Fitting a nanobody to a helical face of SpoIIID

How does a binder hold on to a surface where oily side chains lie between acidic ones? This site on the sporulation transcriptional regulator SpoIIID is largely helical, with isoleucine and leucine set among glutamates. Covering hydrocarbon is generally favorable, but taking water away from a carboxylate has a cost unless a polar partner replaces it.

Target sequence: MKGYIEERAIELAGFIIENNATVRAAAKKFGISKSTVHKDVTERLAKINTVLAEETKKVLEKNKAERHIRGGMATKAKYKQRSEAMLKKKRENDKYKHG

Starting nanobody sequence: EVQLLESGGGLVQPGGSLRLSCAASGFTSDYFALSWVRQAPGKGPEWVSGIRLKDDNTYYADSVKGRFTISRDNSKNTLYLQMNSLRAEDTAVYYCARAIAKFMDGGGAFDYRGQGTLVTVSS

Modelled complex:
């Protein structure tokens, strides 16, 4: 039996997994608190589908472990060197992208 | 309320064709995939085909490539599986399933499954 709250938990999981999203990003996307997101994707999701709950948790733990390094480096590198690297890497990837 | 309801199954001879339908309602997010999964008597579930809702890219198990075509009608939230050149080994209950797009072919990753429609391929 899946009601509105259970469906929200599944949609949060889908968003987090597909986009490698943080709890904060998911909270902003869905217009709910970070604590609600966390409760949905841990407590509630586990009662619905333990595999999805585990996969979501892996994404969140990876993001949490990498946030210190990623936030500092990624913010700086992503905004400053993206224009330069994007031209070269995009052409390489677009030239050969079968798979 | 999310609902998935399969139809279109039946008895068909080898080499024949069937088209399965799945009425899907209660969700519209594009980070899911819809899939066909089948289960032959006494066997575990086998993923058959999937379509990613984000871009309508389609994917097939090797066992059905070139014979089966997945499609959908966005305005009616209906998923189809056109099955051609059917073989005895295609006999199974066919289920429509929703999955996170990343895991559309994963076993326990899908969260909804319909009640199924039986396809029997027999001479």
């Amino acid at each position: 039996m899946k009601g509105y709250i259970e469906e929200r938990a599944i949609e949060l999981a889908g968003f987090i997994i597909e986009n490698n999203a943080t709890v904060r990003a998911a909270a902003k996307k869905f217009g709910i608190s970070k604590s609600t997101v966390h409760k949905d994707v841990t407590e509630r999701l586990a009662k619905i589908n333990t595999v999805l709950a585990e996969e979501t948790k892996k994404v969140l733990e990876k993001n949490k472990a990498e946030r210190h390094i990623r936030g500092g480096m990624a913010t700086k590198a992503k905004y400053k060197q993206r224009s330069e690297a994007m031209l070269k890497k995009k052409r390489e990837n677009d030239k050969y992208k079968h798979g | 309320e999310v609902q998935l309801l399969e139809s279109g199954g039946g008895l068909v001879q080898p080499g024949g064709s069937l088209r399965l339908s799945c009425a899907a309602s209660g969700f519209t997010s594009d980070y899911f995939a819809l899939s066909w999964v089948r289960q032959a008597p006494g066997k575990g579930p086998e993923w058959v085909s999937g379509i990613r809702l984000k871009d309508d890219n389609t994917y097939y198990a090797d066992s059905v490539k070139g014979r089966f075509t997945i499609s959908r009608d966005n305005s009616k939230n209906t998923l189809y599986l056109q099955m051609n050149s059917l073989r005895a080994e295609d006999t199974a209950v066919y289920y429509c399933a929703r999955a996170i797009a990343k895991f559309m072919d994963g076993g326990g990753a899908f969260d909804y499954r319909g009640q199924g429609t039986l396809v029997t391929v027999s001479s």

All structures and outcomes here are computed predictions, plausible but untested by experiment. Residues are numbered sequentially along each chain, without an antibody numbering scheme. Mutations are always in the binder, and each variant is compared with its parent, the best design up to that point.

1. Does changing Arg98 to Tyr and Asp111 to Glu push affinity up or down? Down, by prediction, so the parent stays. In the parent's CDR3, Arg98 forms a salt bridge with the target's Glu7, and the backbone of Asp111 hydrogen bonds to the target's Lys2. The variant cannot be placed reliably on the target. Losing the positive charge is a plausible cause, though the two mutations are not separated.

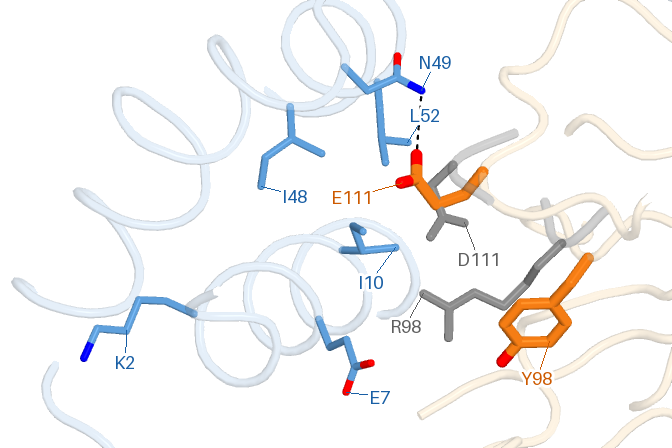
Arg98 to Tyr and Asp111 to Glu, with old side chains gray, new ones orange, and target residues including Lys2 and Glu7 blue. Only one of the repeated predictions is pictured each time, with dashes for its possible hydrogen bonds; the text follows the consensus of the predictions, so the two can differ.

2. Does the Gly106 to Asn variant lose affinity? No, predicted affinity is preserved, and the parent stays. Gly106 in CDR3 has no lasting partner, and Asn only grazes the target's Val51. Elsewhere, binder Phe32 gains contact with target Gly14, and binder Lys102 hydrogen bonds to target Asn20 and the Ile17 backbone, without any evident net benefit.

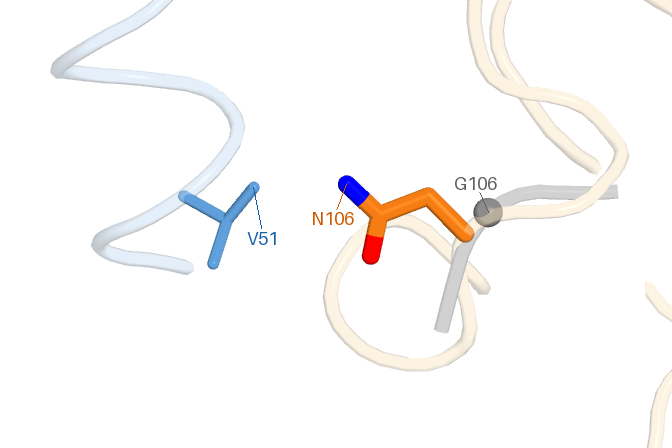
Gly106 to Asn, with the target's Val51.

3. If Asp111 were changed to Trp, would binding suffer? No, it is expected to hold steady, and the mutation is not kept. A backbone hydrogen bond to the target's Lys2 gives way to nonpolar contact with its Ile10 and Leu52. As the binder shifts, its Phe32 and Lys102 gain contacts while its Tyr31 and Ile100 lose some, so the changes may cancel.

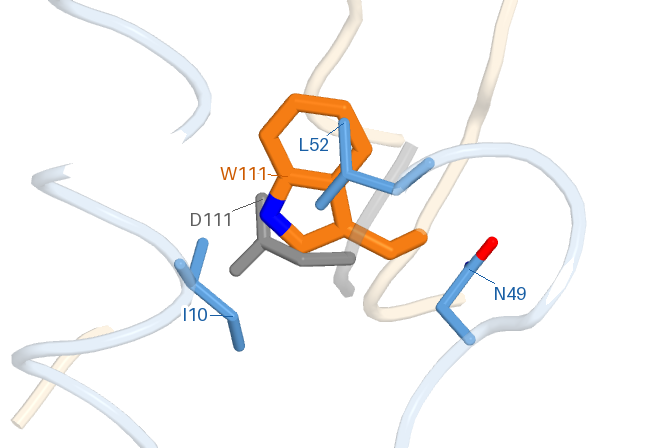
Asp111 to Trp, with target Ile10, Asn49 and Leu52 and the parent overlaid on the new pose.

4. Should a variant with Ser29 to Arg and Lys102 to Val bind worse than the parent? Yes, it is predicted to, and it is dropped. In the parent, Ser29 in CDR1 hydrogen bonds to the target's Glu11, and Lys102 in CDR3 lies against its Ile17. No dependable arrangement emerges for the variant. Arg may be too long despite its suitable charge, or Val too short, but either is conjecture.

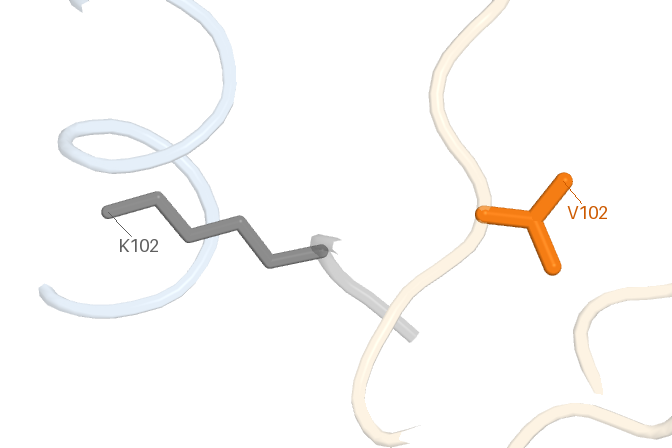
Lys102 to Val, with the parent overlaid on the new pose and no target residue near enough to draw.

5. Before Lys102 to Arg goes on an order sheet, does it hurt binding? No, it is essentially neutral in the model, and Lys stays. In a shifted pose, Arg still rests on the target's Ile17 and adds hydrogen bonds to that residue's backbone and, through its own backbone, to target Glu18. Both side chains are long and positive, which may make them interchangeable.

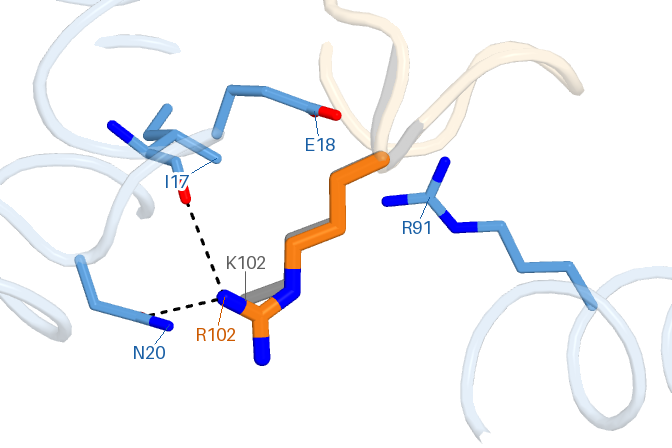
Lys102 to Arg, with target Ile17, Glu18 and Asn20 and the parent overlaid on the new pose.

6. How do Ile100 to Gln and Phe103 to Asp affect recognition of the target? Predicted recognition suffers, and neither is kept. In the parent's CDR3, Ile100 covers the target's Gly14, Ile17 and Leu52, while Phe103 meets its Ile17 and Glu55. The variant's position is uncertain. Polar groups probably suit this oily patch poorly, and Asp could repel Glu55, but the blame cannot be divided.

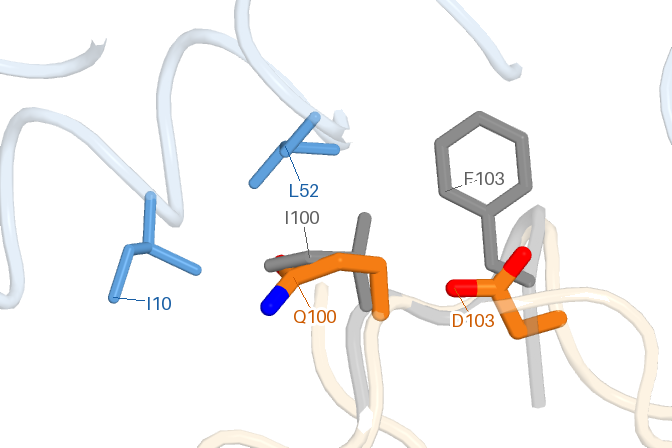
Ile100 to Gln and Phe103 to Asp, with target Ile10 and Leu52 and the parent overlaid on the new pose.

7. Does Gly108 to Asn move affinity up or down? Neither direction, the prediction suggests, so Gly remains. The pose shifts, but either residue at this CDR3 position only brushes the target's Asn49 and Val51. The added amide appears to find nothing useful to do.

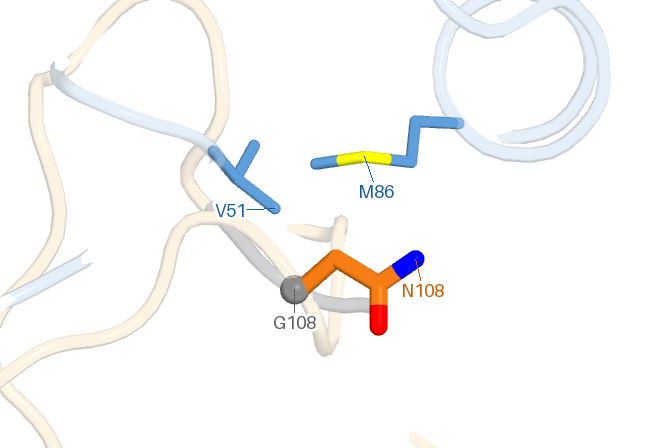
Gly108 to Asn, with target Val51 and Met86 and the parent overlaid on the new pose.

8. Does the Tyr31 to His variant lose affinity? No, it gains predicted affinity and becomes the parent. Tyr31 in CDR1 hydrogen bonds to the side chain and backbone of the target's Glu11 and lies across its Glu11, Gly14, Phe15 and Glu18. His keeps only Gly14 and Phe15. The binder resettles: its Phe32 reaches target Gly14, its Phe110 reaches target Ile10, and its Ile100 trades target Gly14 for Glu55. Since His itself touches less, the gain may come from this rearrangement.

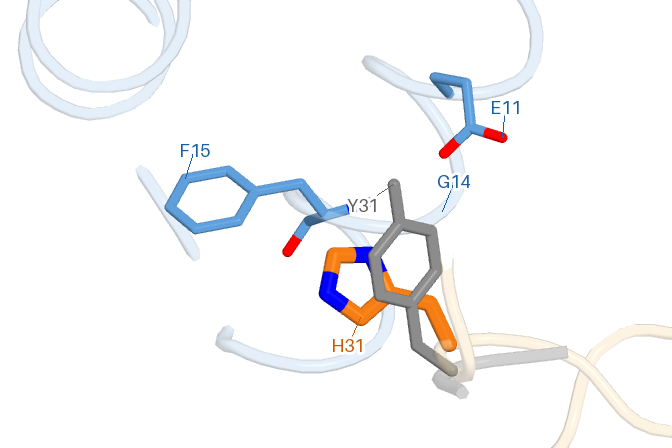
Tyr31 to His, with target Glu11, Gly14 and Phe15 and the parent overlaid on the new pose.

9. If His31 to Tyr, Phe103 to Leu and Gly106 to Asn were made together, would binding suffer? No, modelled binding improves, and all three carry forward. Tyr31 recovers its hydrogen bonds to the target's Glu11, Leu103 rests on target Glu55 as Phe did, and Asn106 skims target Val51 and Glu55. In the new pose, binder Ile100 leaves target Glu55 and spreads onto Ala13, Gly14 and Glu18, while binder Phe32 and Phe110 give up their recent gains. Better seating of Ile100 may be the reason. Leu103 is the only residue not seen before, but its effect is not isolated.

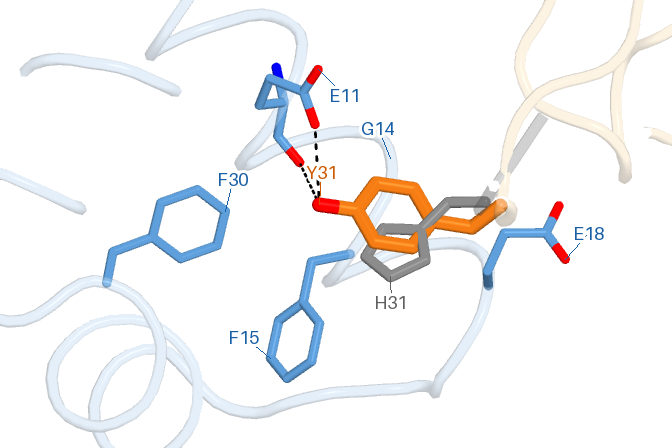
His31 to Tyr, with target Glu11, Gly14, Phe15 and Glu18.

10. Should the variant with Thr28 to Arg and Ile100 to Arg bind worse than the parent? Yes, far worse by prediction, and it is set aside. Thr28 in CDR1 hardly reaches the target's Glu11, whereas Ile100 nestles among its Ala13, Gly14, Ile17, Glu18 and Leu52. The model cannot settle on a placement for the variant. A large charged group in that mostly nonpolar hollow seems the likelier problem, though Arg28 may contribute.

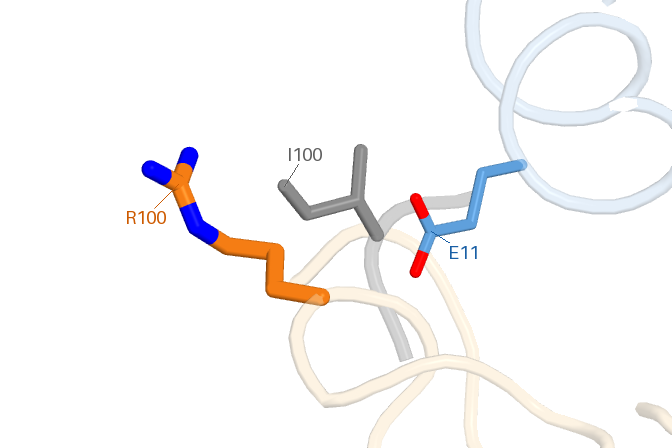
Ile100 to Arg, with target Glu11 and the parent overlaid on the new pose.

11. Does Phe32 to Arg hurt binding? Yes, predicted binding suffers greatly, so Phe stays. This CDR1 ring lies against the target's Ile10 and Glu11, and with Arg there is no trustworthy pose. Although a glutamate is close by, the position seems to need nonpolar cover for Ile10 more than an opposite charge.

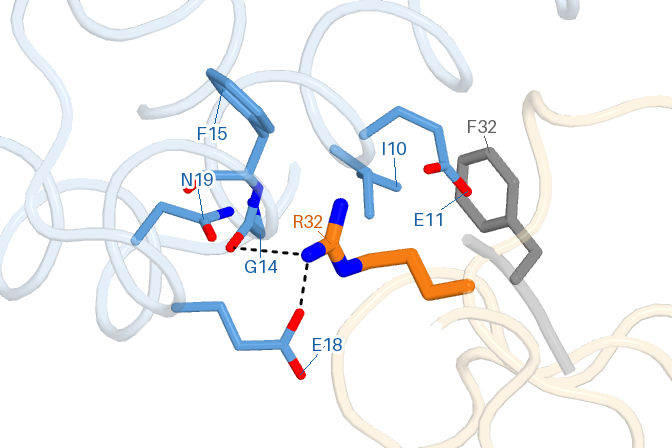
Phe32 to Arg, with target residues including Ile10, Glu11 and Gly14.

12. What do Ala33 to Thr, Leu103 to Phe and Gly108 to Glu do to recognition? It suffers badly in the model, and the parent stands. Position 33 in CDR1 has no stable target contact either way. Phe103 adds target Ile17 to the Glu55 contact, and Glu108 keeps the backbone hydrogen bond to target Asn49. However, binder Ile100 loses target Ala13, and binder Lys102 loses its hydrogen bonds to target Ile17 and Glu18. The combination may unsettle CDR3, with no single mutation identifiable as the cause.

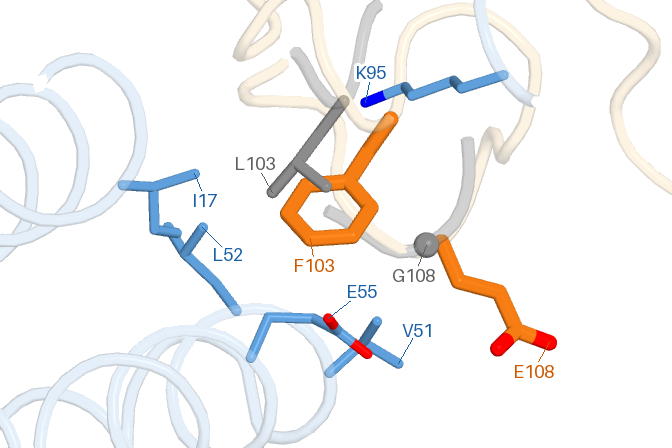
Leu103 to Phe and Gly108 to Glu, with target Ile17, Val51, Leu52 and Glu55 and the parent overlaid on the new pose.

13. Does Gly107 to Leu push affinity up or down? Up, by prediction, making this the new parent. Neither residue at this CDR3 position holds a steady contact with the target, so contacts do not explain the gain. The pose does shift, and replacing a flexible glycine might favor a useful loop shape.

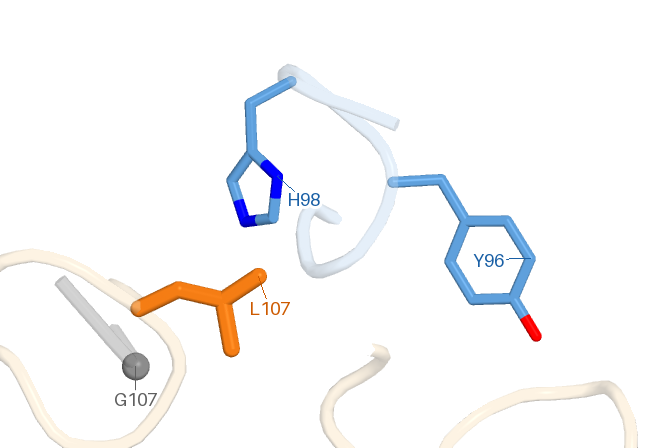
Gly107 to Leu, with target Tyr96 and His98.

14. Does a variant with Tyr31 to His, Ala101 to Tyr and Met104 to Glu lose affinity? Yes, much predicted affinity is lost, and none is kept. In this parent, Tyr31 touches the target's Gly14 and Phe15. His, in a shifted pose, touches target Gly14 and Glu18 and hydrogen bonds to Glu11. In CDR3, Tyr101 leans on target Glu18 but lacks Ala101's backbone hydrogen bond to it, while position 104 still has no regular partner. Because His31 helps in an earlier parent, suspicion falls on the bulk at 101 or the added negative charge near an acidic surface.

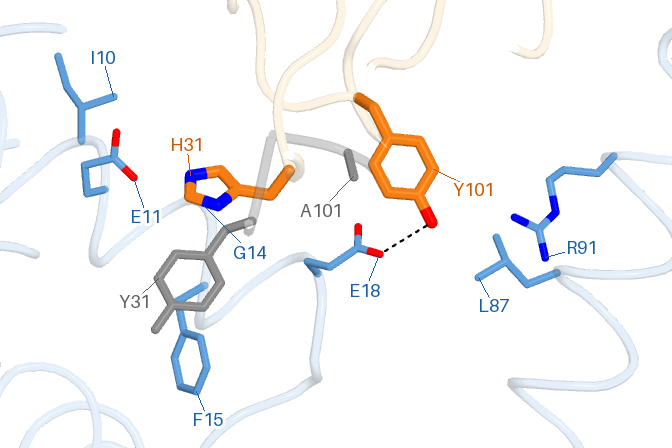
Tyr31 to His and Ala101 to Tyr, with target residues including Glu11, Gly14, Phe15 and Glu18.

15. If Lys102 to Arg and Ala109 to Tyr were made, would binding suffer? Yes, it is expected to suffer severely, so the parent stays. Arg102 reproduces the contacts of Lys with the target's Ile17 and Glu18. Ala109 in CDR3 only skirts target Asn49, Val51 and Leu52, whereas Tyr presses against the latter two. The binder moves, and its Gly108 loses the backbone hydrogen bond to Asn49. With Arg102 neutral earlier, the likelier explanation is that Tyr displaces the loop.

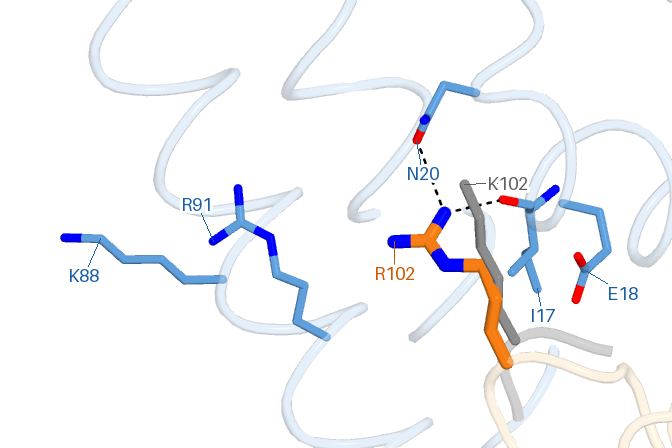
Lys102 to Arg, with target residues including Ile17, Glu18 and Asn20.

16. Should the variant with Tyr31 to Asn and Phe110 to Gln bind worse than the parent? No, it is predicted to bind better, and it becomes the parent. Asn31 keeps contact with the target's Gly14 and exchanges its Phe15 for Glu18. In CDR3, Gln110 makes the same glancing contact with target Asn49 as Phe. Both rings seem dispensable here, but the contacts do not reveal why the pair helps or which mutation matters.

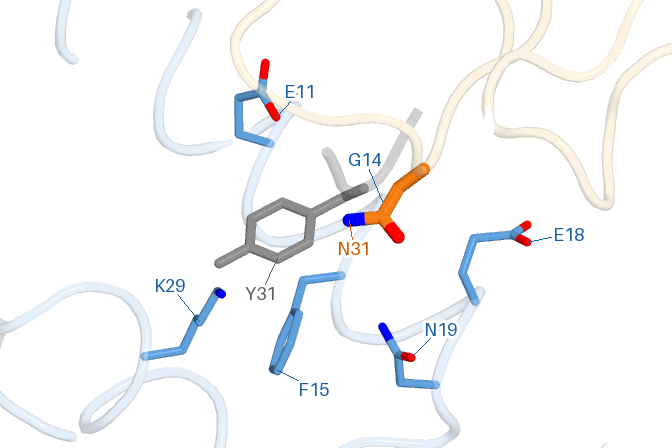
Tyr31 to Asn, with target residues including Gly14, Phe15 and Glu18.

17. How does recognition respond to Asn57 to Glu with Ile100 to Tyr? Predicted recognition falls sharply, and both are dropped. Asn57 in CDR2 has no persistent target contact, while Ile100 fills the space among the target's Ala13, Gly14, Ile17, Glu18 and Leu52. The variant finds no convincing pose. Tyr may be too large for that space, though an effect of the new acid cannot be excluded.

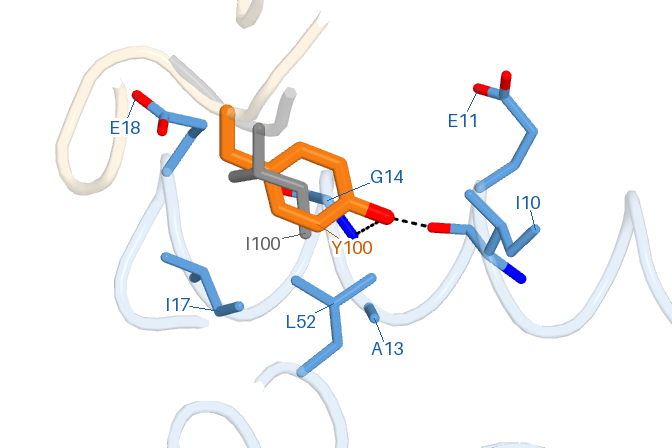
Ile100 to Tyr, with target residues including Ala13, Gly14, Ile17, Glu18 and Leu52.

18. Does Lys102 to Arg alone hurt binding in this parent? No, the computed effect is essentially neutral, and Lys is retained. Both residues lie along the target's Ile17 and Glu18, hydrogen bond to the Ile17 backbone, and bond to Glu18 through their own backbone. This strengthens the inference that Tyr109 causes the loss in variant 15.

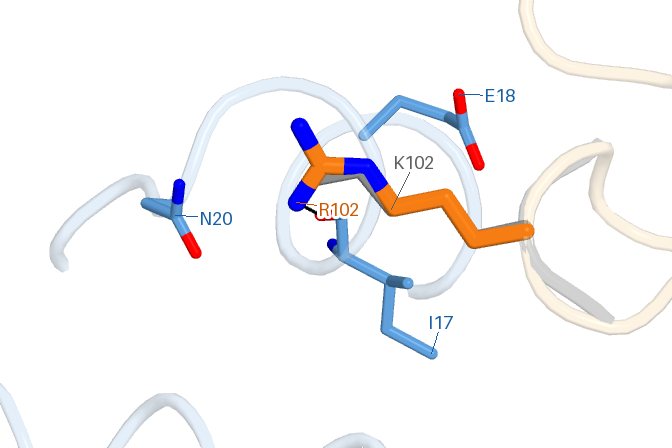
Lys102 to Arg, with target Ile17, Glu18 and Asn20.

The best design overall is variant 16, which is predicted to bind far better than the start. It carries Tyr31 to Asn, Phe103 to Leu, Gly106 to Asn, Gly107 to Leu and Phe110 to Gln.

Final sequence: EVQLLESGGGLVQPGGSLRLSCAASGFTSDNFALSWVRQAPGKGPEWVSGIRLKDDNTYYADSVKGRFTISRDNSKNTLYLQMNSLRAEDTAVYYCARAIAKLMDNLGAQDYRGQGTLVTVSS

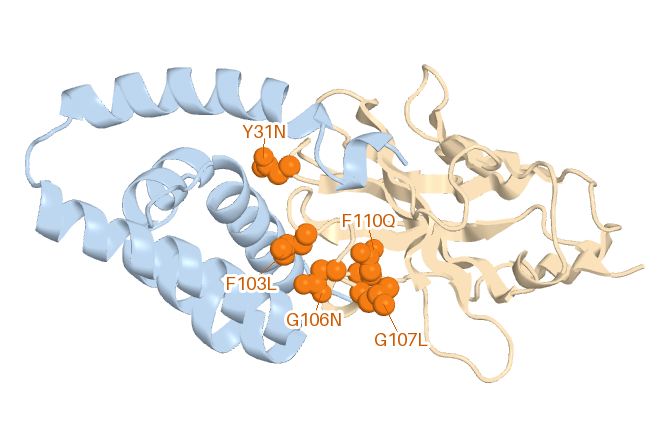
The whole final complex, with the target pale blue, the binder pale orange, and side chains that differ from the start as orange spheres.

What, then, does this target want from a binder? The predictions favor a nonpolar center, with binder Ile100 seated among target Ala13, Gly14, Ile17, Glu18 and Leu52, and binder Phe32 over target Ile10. Around it they favor polar partners for the glutamates. In the final design, binder Arg98 and framework Arg113 form salt bridges with target Glu7, binder Thr28 and Ser29 hydrogen bond to target Glu11, and the binder backbone at 101 and 102 bonds to target Glu18.

Along CDR3, they accept either Lys or Arg at 102 and favor Leu at 107. The best combinations have Leu at 103, small residues at 101 and 109, and a backbone hydrogen bond from binder Gly108 to target Asn49. Binder position 31 can be Tyr, His or Asn, depending on the accompanying mutations.

The predictions disfavor Arg at binder position 32. They also disfavor combinations that replace Ile100 with a polar, charged or aromatic residue, remove Arg98, or put Tyr at 101 or 109, and every variant adding negative charge fares worse, although none of these effects is isolated. Extra contacts alone are a poor guide to predicted affinity, particularly when they come at the expense of the backbone hydrogen bonds between CDR3 and the target.